Interviewer: The target is the flagellar protein FliS: MSFAHNQAMSAYRTAAAQVPPNVAVVKLYDLAIRSIRLAIVSLGEGKVEDTYIAVNKACQVLRGLTSNLRFSPDNDMADTLKSTYVANMIALHTAFGKPDAARRYAQIAEGLLELRNAWADIAGMPRAKSLLQRSTSNAVRTPL

The starting nanobody, numbered sequentially, is: EVQLVESGGGLVQAGGSLRLSCVASGIGYNFDFAAWYRQPPGNERDWVATIVLDDKRYADSVKGRFTVSRDNAKNTLYLQMNSLEPEDTATYYCWDILKDIWGQGTLVTVSS

The predicted pose of the binder on its target:
């Protein structure tokens, strides 16, 4: 009776926590990538304020990804990911207003997309298509 | 180095149609991040249309009359212009947003 009740509560807690962390990570990557795409669209329209808003949104999402990292003394995956997210936030901010901003935004989004697809494989979610069709894949050089 | 060349401009009567083309030199070019701008006589360059991947956007003044498209197999960006008005008279430019490359322009004149 008491043992069966404890098994039922454990099953309930497992079911209630069924939003897998990997699915949530993929969705946050998708939001960041969509925000960077909007920055490129806004730049193509000559809308400087909308470009800045979209860049800031992408940075906010990357801060959210950073805040959800779980650090472990047994491996440095979270430290590597944090460094990557911080580097991407700096790259987005630095590119704003530069002559090659759209190219830099597209490259940042492509790098995030490669990471997104690695998480999607783990989560059993479909891969998203490359933004740069002919981009030189940096998968070997991309920190995963 | 890649060059963009617009064509298909000319004189057309109001209510008419034109199709502009922007052809990129070189093999394997794509227009996944591209725009059309126009410069009316004596005025600054104005945004007309943008195509970013599957997302197409239009200036309010051309929405419903103009359509942007591309054929990457032909390294070509298109602007289909229907129901042309004298206010559409301008030099039209294609722009590769990522590479920051502009074409030389093609003149469209819409007569009353």
């Amino acid at each position: 009776m008491s043992f069966a009740h404890n098994q039922a509560m454990s099953a309930y807690r497992t079911a209630a926590a069924q939003v897998p962390p990997n699915v949530a990570v993929v969705k946050l990557y998708d939001l960041a990538i969509r925000s960077i795409r909007l920055a490129i669209v806004s730049l193509g329209e000559g809308k400087v304020e909308d470009t800045y808003i979209a860049v800031n949104k992408a940075c906010q999402v990357l801060r959210g990804l950073t805040s959800n990292l779980r650090f472990s003394p047994d491996n440095d995956m979270a430290d590597t990911l944090k460094s990557t997210y911080v580097a991407n936030m700096i790259a987005l901010h630095t590119a704003f207003g530069k002559p090659d901003a759209a190219r830099r935004y597209a490259q940042i989004a492509e790098g995030l997309l490669e990471l997104r697809n690695a998480w999607a494989d783990i989560a059993g979610m479909p891969r998203a298509k490359s933004l740069l069709q002919r981009s030189t894949s940096n998968a070997v050089r991309t920190p995963l | 180095e890649v060059q963009l060349v617009e064509s298909g401009g000319g004189l057309v009567q109001a209510g008419g149609s034109l199709r502009l083309s922007c052809v990129a030199s070189g093999i394997g070019y794509n227009f996944d991040f591209a725009a059309w701008y126009r410069q009316p006589p004596g005025n600054e360059r104005d945004w007309v249309a943008t195509i970013v991947l599957d997302d197409k956007r239009y200036a309010d003044s051309v929405k419903g009359r103009f359509t942007v498209s591309r054929d990457n197999a032909k390294n070509t960006l298109y602007l289909q212009m229907n129901s042309l008005e004298p206010e559409d008279t301008a030099t039209y430019y294609c722009w590769d947003i990522l590479k920051d490359i502009w074409g030389q322009g093609t003149l469209v004149t819409v007569s009353s």

How does it sit?

Designer: Binding verdicts here come from predicted interfaces, so structures and outcomes are computed, not measured. The binder's Phe33, Val52 and Leu53 cover a patch formed by target Arg37, Ile40, Val41 and Leu131. Binder Arg57 makes a salt bridge with target Glu45, and framework Tyr37 hydrogen-bonds to the target backbone at Gly44 and Gly46. This design is our initial reference, the best so far.

Interviewer: In CDR3, Leu98 rests against target Ala102 and Ala106. What does L98V do?

Designer: It is predicted to weaken binding. The mutant has no reliable placement, perhaps because valine is too short to fill that space.

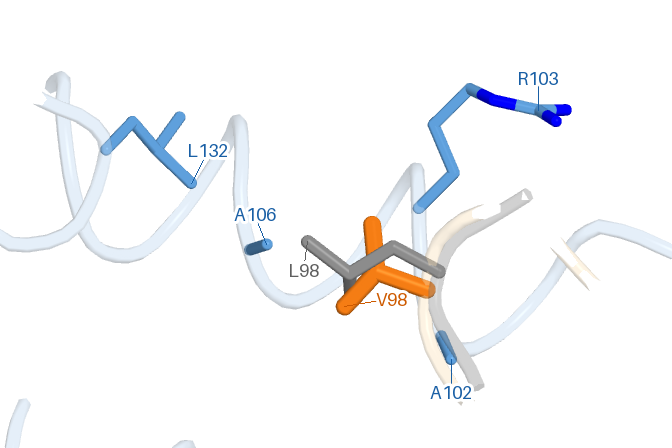
L98V near target Ala102 and Ala106, with the old side chain gray, the new one orange and target residues blue. Only one of the repeated predictions is pictured each time, with dashes for its possible hydrogen bonds; the description keeps to bonds found in a majority of the models.

Interviewer: Gly28 in CDR1 grazes target Arg134, and Asp55 in CDR2 grazes target Val41. What about G28E with D55H?

Designer: Predicted affinity falls sharply. The binding position becomes uncertain, and neither replacement can be blamed individually.

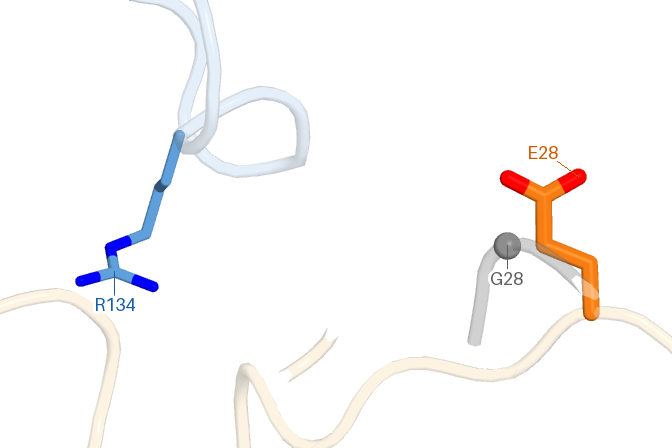
G28E beside target Arg134.

Interviewer: CDR1's Asn30 lightly brushes target Gln133 and Arg134. How does N30L fare?

Designer: It is less likely to bind, by the model. No clear arrangement emerges; leucine may suit these polar neighbours poorly.

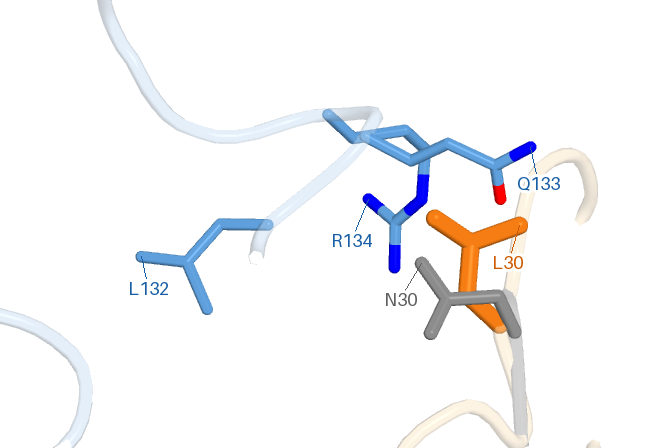
N30L laid onto the earlier pose, near target Gln133 and Arg134.

Interviewer: And N30E, putting an acid there?

Designer: That is predicted to be very harmful. Glutamate might have paired with target Arg134, but the complex is too uncertain to explain the loss.

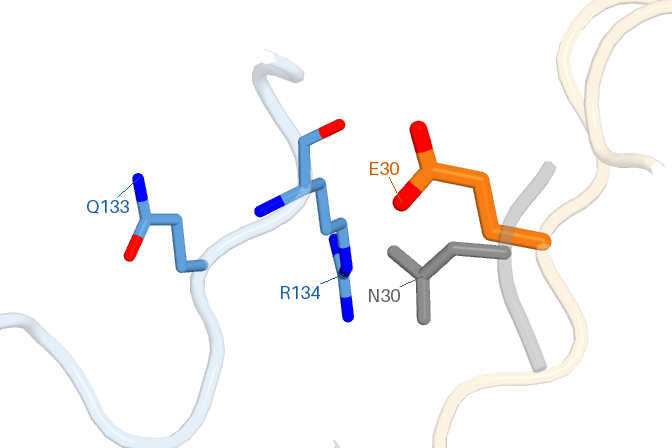
N30E near target Gln133 and Arg134.

Interviewer: CDR1's Phe33 lies against target Ile40 and Leu131. What if F33L comes with L98A, which changes the leucine on the target's alanines?

Designer: The mutant is predicted to bind far more weakly. It finds no dependable position. Shrinking both side chains probably removes hydrophobic packing, though their shares are unknown.

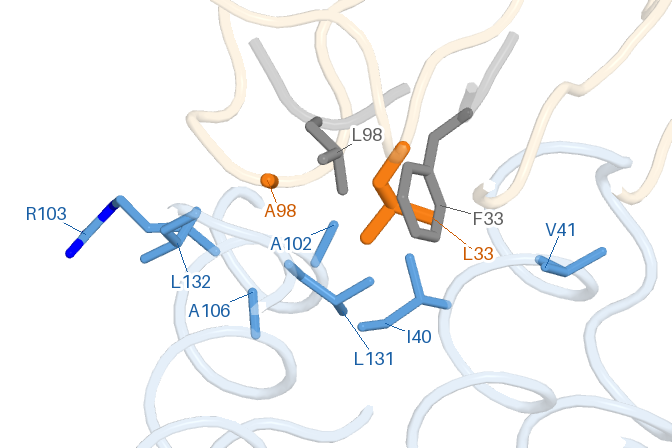
F33L and L98A near target Ile40, Leu131, Ala102 and Ala106.

Interviewer: What about N30R, at the asparagine beside target Gln133 and Arg134?

Designer: Predicted affinity falls. Binder Trp95 gains contact with target Leu43, but the new arginine approaches the like-charged target Arg134. Repulsion may contribute, yet leucine and glutamate also lose, so this pose may simply prefer the compact asparagine.

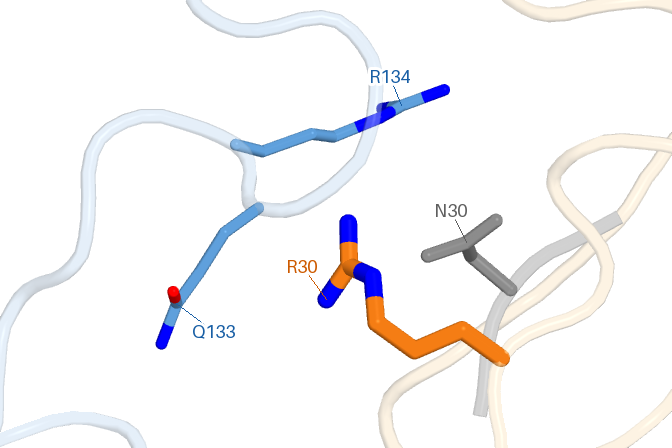
N30R near target Gln133 and Arg134.

Interviewer: Asp100 in CDR3 just reaches target Pro99. What follows from D100N?

Designer: It is predicted to strengthen binding greatly, and becomes the reference. Asn100 hydrogen-bonds to the backbone of target Pro99, and binder Trp95 meets target Leu43. The likely reason is that an amide can donate a hydrogen bond to a carbonyl, which charged aspartate cannot.

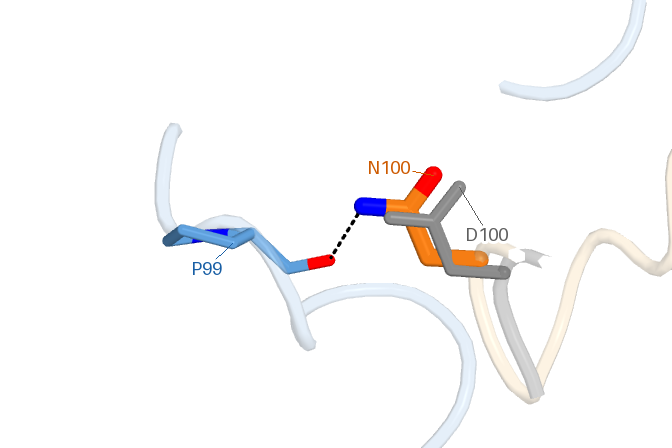
D100N beside target Pro99.

Interviewer: Asn30 now lacks a steady partner, while CDR3's Ile97 sits on target Gly44. What about N30G with I97V?

Designer: The pair is much less likely to bind, by the model. Its placement is unresolved. A looser loop or reduced packing could be responsible.

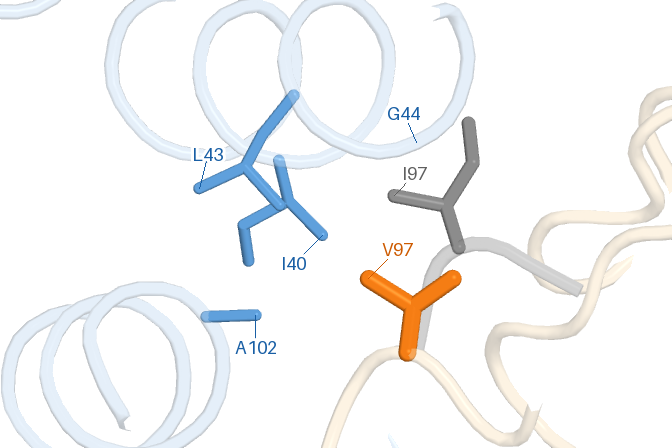
I97V near target Leu43 and Gly44.

Interviewer: What does D55E do to the aspartate skimming target Val41?

Designer: It is predicted to weaken binding. Glutamate makes the same marginal contact, so the contacts don't explain why.

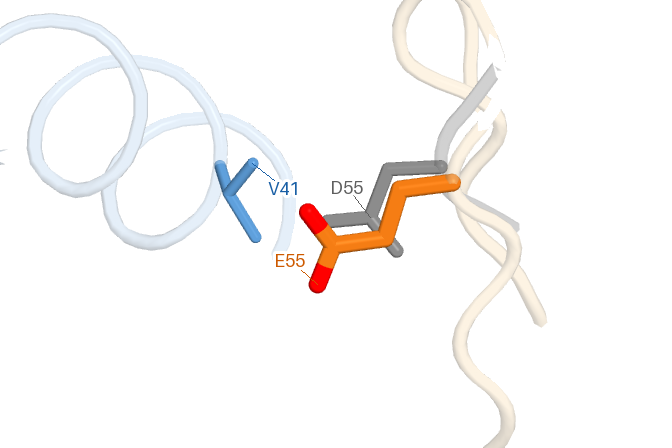
D55E beside target Val41.

Interviewer: Lys56 in CDR2 has no lasting target contact. How does K56I fare?

Designer: Predicted affinity rises, and this mutant becomes the reference. Ile56 has no steady contact either, but the pose shifts and binder Val52 gains target Ile40. The effect is presumably indirect, perhaps through the shape of CDR2.

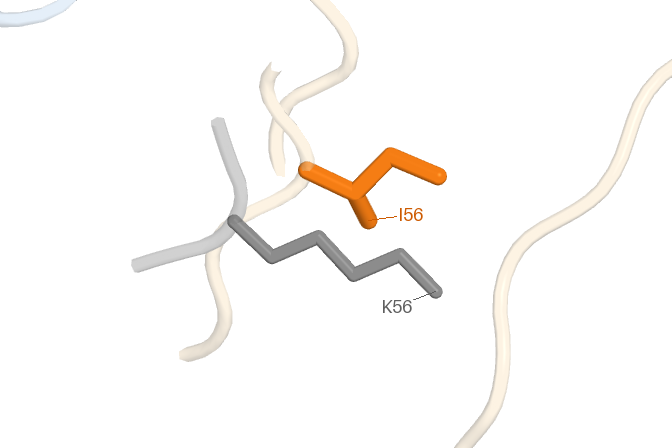
K56I, with no target residue close enough to draw.

Interviewer: CDR2's Thr50 sits at the fringe of target Gly44 and Glu45. And T50Y?

Designer: It is predicted to bind much more weakly. The model cannot place it with confidence; the ring may be too bulky there.

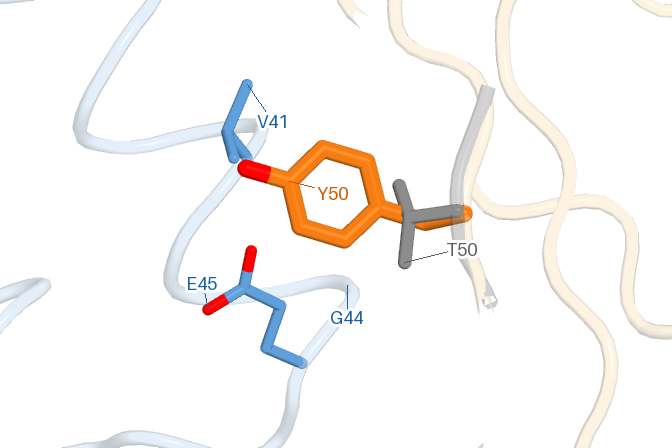
T50Y laid onto the earlier pose, near target Gly44 and Glu45.

Interviewer: Neither Tyr29 in CDR1 nor Lys99 in CDR3 holds a steady target contact. What about Y29E with K99D?

Designer: Together they are predicted to be helpful, and both enter the reference. Each acid forms a salt bridge with target Arg103, and Glu29 also lies against target Leu132 and Gln133. The pose shifts: binder Gly28 and Asn30 make backbone hydrogen bonds with target Ser135 and Gln133, while binder Leu98 leaves the two alanines. Charge pairing probably drives the gain, but neither replacement is isolated.

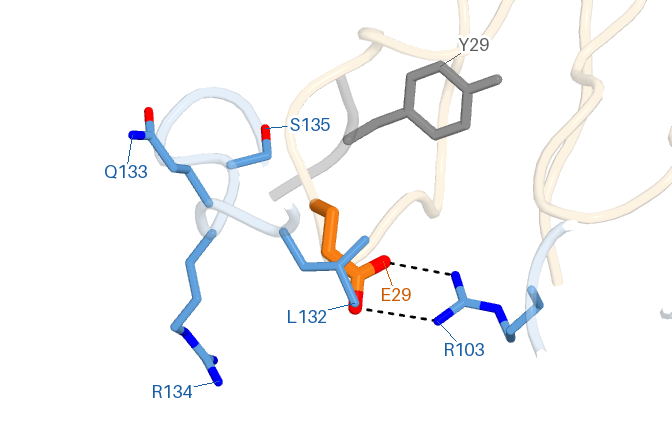
Y29E near target Arg103, Leu132 and Gln133, with the old binder laid onto the new pose.

Interviewer: With Gly28 and Asn30 bonded to that target loop, what do G28S and N30E do together?

Designer: They are predicted to be harmless, with no clear gain, so the reference stays. Both backbone bonds survive, though binder Leu98 loses one to target Arg103. N30E alone was very harmful in the earlier prediction; the new pose may tolerate it by relying on main-chain bonds, or Ser28 may compensate.

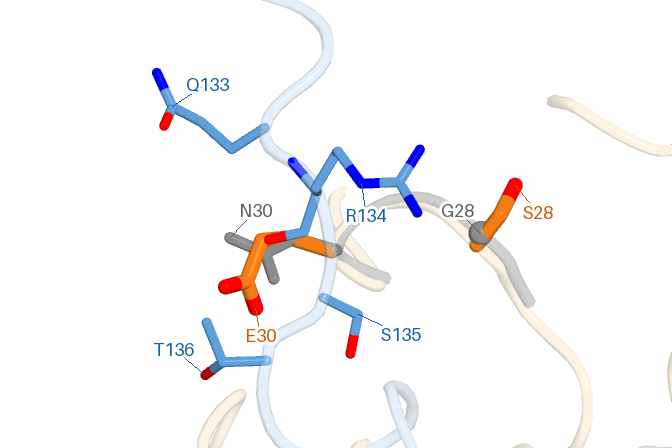
G28S and N30E near target Gln133 and Ser135.

Interviewer: CDR2's Arg57 lies on target Val41 and pairs with target Glu45. What about R57K?

Designer: Predicted affinity falls. Lysine only brushes both, and the pose shifts. Binder Ser69 picks up target Val140, but Gly28 loses its backbone bond and Glu29 its salt bridge. Positive charge alone seems insufficient; arginine's reach and broad tip probably matter.

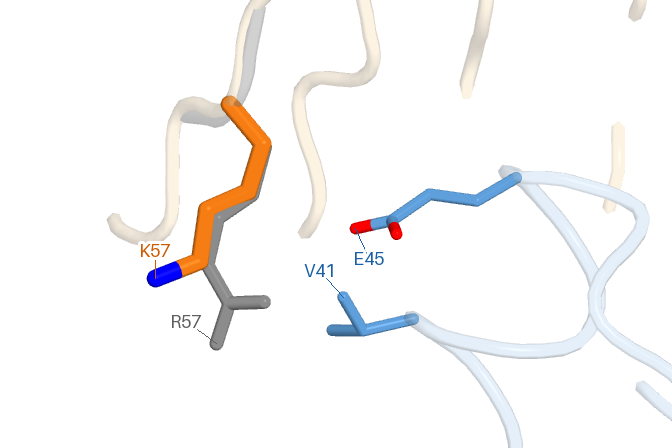
R57K near target Val41 and Glu45, with the old binder laid onto the new pose.

Interviewer: Asn100 bonds to the backbone of target Pro99. How does N100M fare?

Designer: It is predicted to weaken binding severely. Methionine hardly reaches the proline, and binder Glu29 and Asn30 stop packing against target Gln133. Like aspartate, methionine lacks a side-chain donor, which supports the hydrogen-bond explanation.

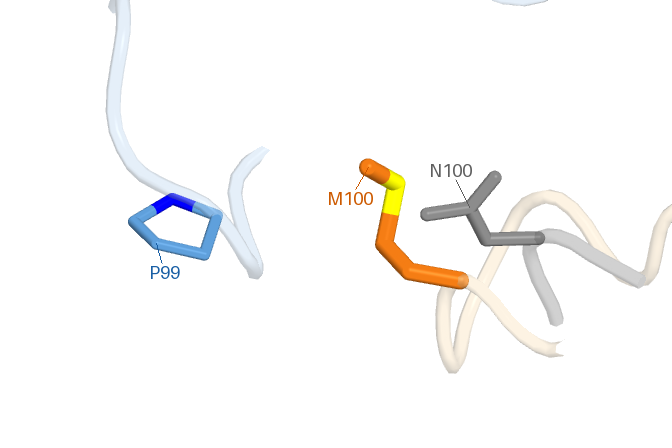
N100M beside target Pro99.

Interviewer: Leu98 now lies against target Arg103 and Leu132, with a backbone bond to the arginine. What does L98V do in this setting?

Designer: The mutant is far less likely to bind, by the model. Valine still touches target Arg103 but loses the bond and target Leu132. Binder Glu29's salt bridge and Gly28's backbone bond also go, suggesting that leucine supports CDR1's grip.

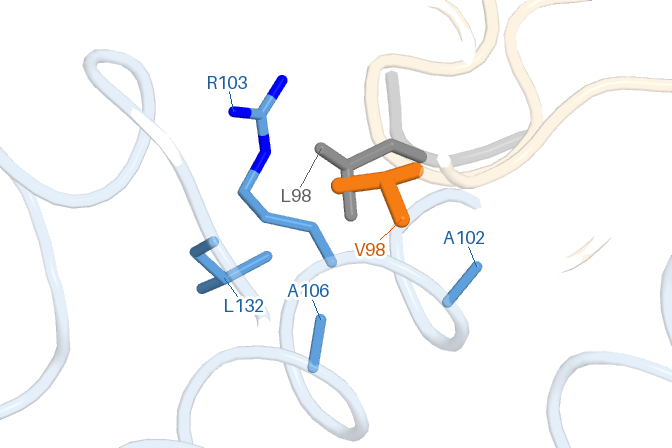
L98V near target Arg103 and Leu132.

Interviewer: Phe33 now nestles against target Ile40 and Leu132. And F33L alone?

Designer: Predicted affinity drops steeply. Leucine only grazes both, and other packing is lost, although binder Thr50 gains a hydrogen bond to target Gly44. The larger ring seems necessary to span this hydrophobic patch.

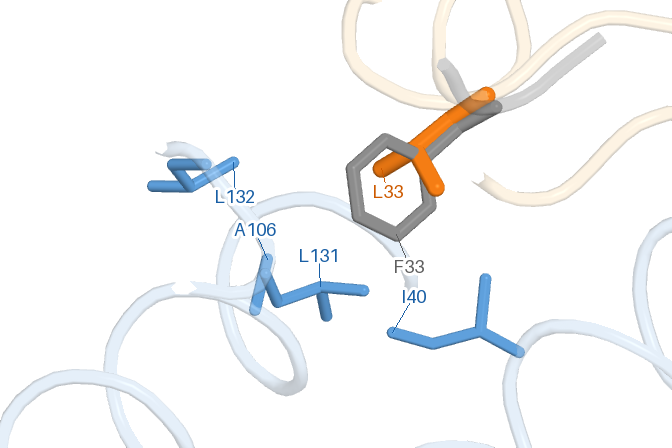
F33L near target Ile40 and Leu132.

Interviewer: What about L98I, keeping the size of the leucine on target Arg103 and Leu132?

Designer: It is predicted to be very harmful. Isoleucine touches target Ala102 and Arg103, but loses the backbone bond and target Leu132, and CDR1 loosens as with valine. Both branch next to the backbone, so shape probably matters as well as size.

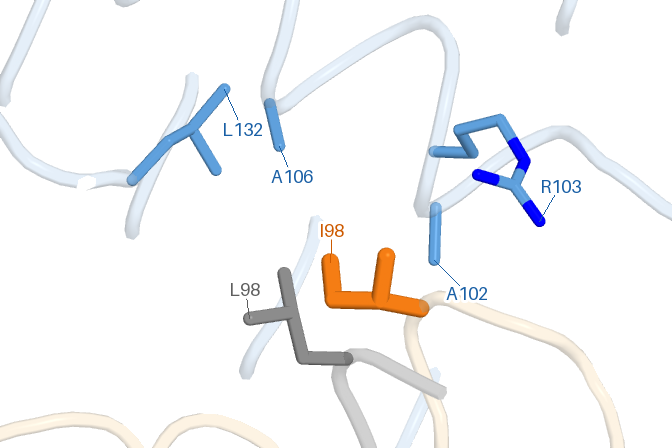
L98I near target Ala102, Arg103 and Leu132.

Interviewer: Which design is best overall?

Designer: The one carrying Y29E, K56I, K99D and D100N. It has a confidently modelled interface and is predicted to bind far more tightly than the start: EVQLVESGGGLVQAGGSLRLSCVASGIGENFDFAAWYRQPPGNERDWVATIVLDDIRYADSVKGRFTVSRDNAKNTLYLQMNSLEPEDTATYYCWDILDNIWGQGTLVTVSS

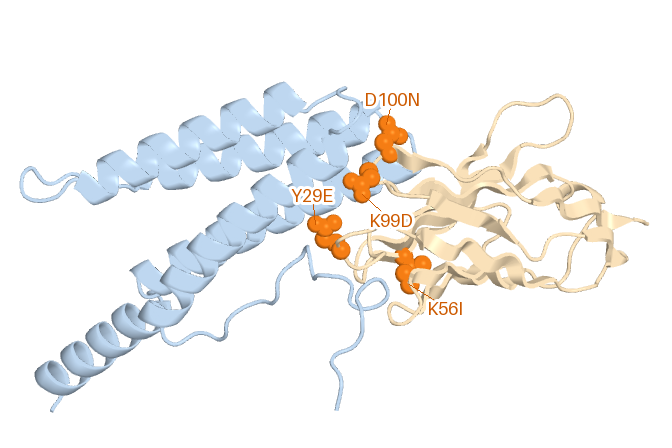
The final complex, with the target pale blue, the binder pale orange and side chains that differ from the start as orange spheres.

Interviewer: What does this target want from a binder?

Designer: The predictions favor a hydrophobic core with well-matched polar partners around it. On the binder, that means phenylalanine at 33 against target Ile40 and Leu132, leucine at 98, arginine at 57 for target Glu45, and asparagine at 100 for the backbone of target Pro99. Acids at 29 and 99 together suit target Arg103, and isoleucine at 56 seems to help indirectly. Binder Tyr37, Trp47, Val52, Leu53, Trp95 and Ile97 cover the target's helix and turn, while CDR1's backbone holds target Gln133 and Ser135.

They disfavor tyrosine at binder position 50, glutamate at 55, and losing the donor at 100. Even conservative replacements at 33, 57 and 98 lower predicted affinity, so a side chain's shape seems to count as much as its chemical class.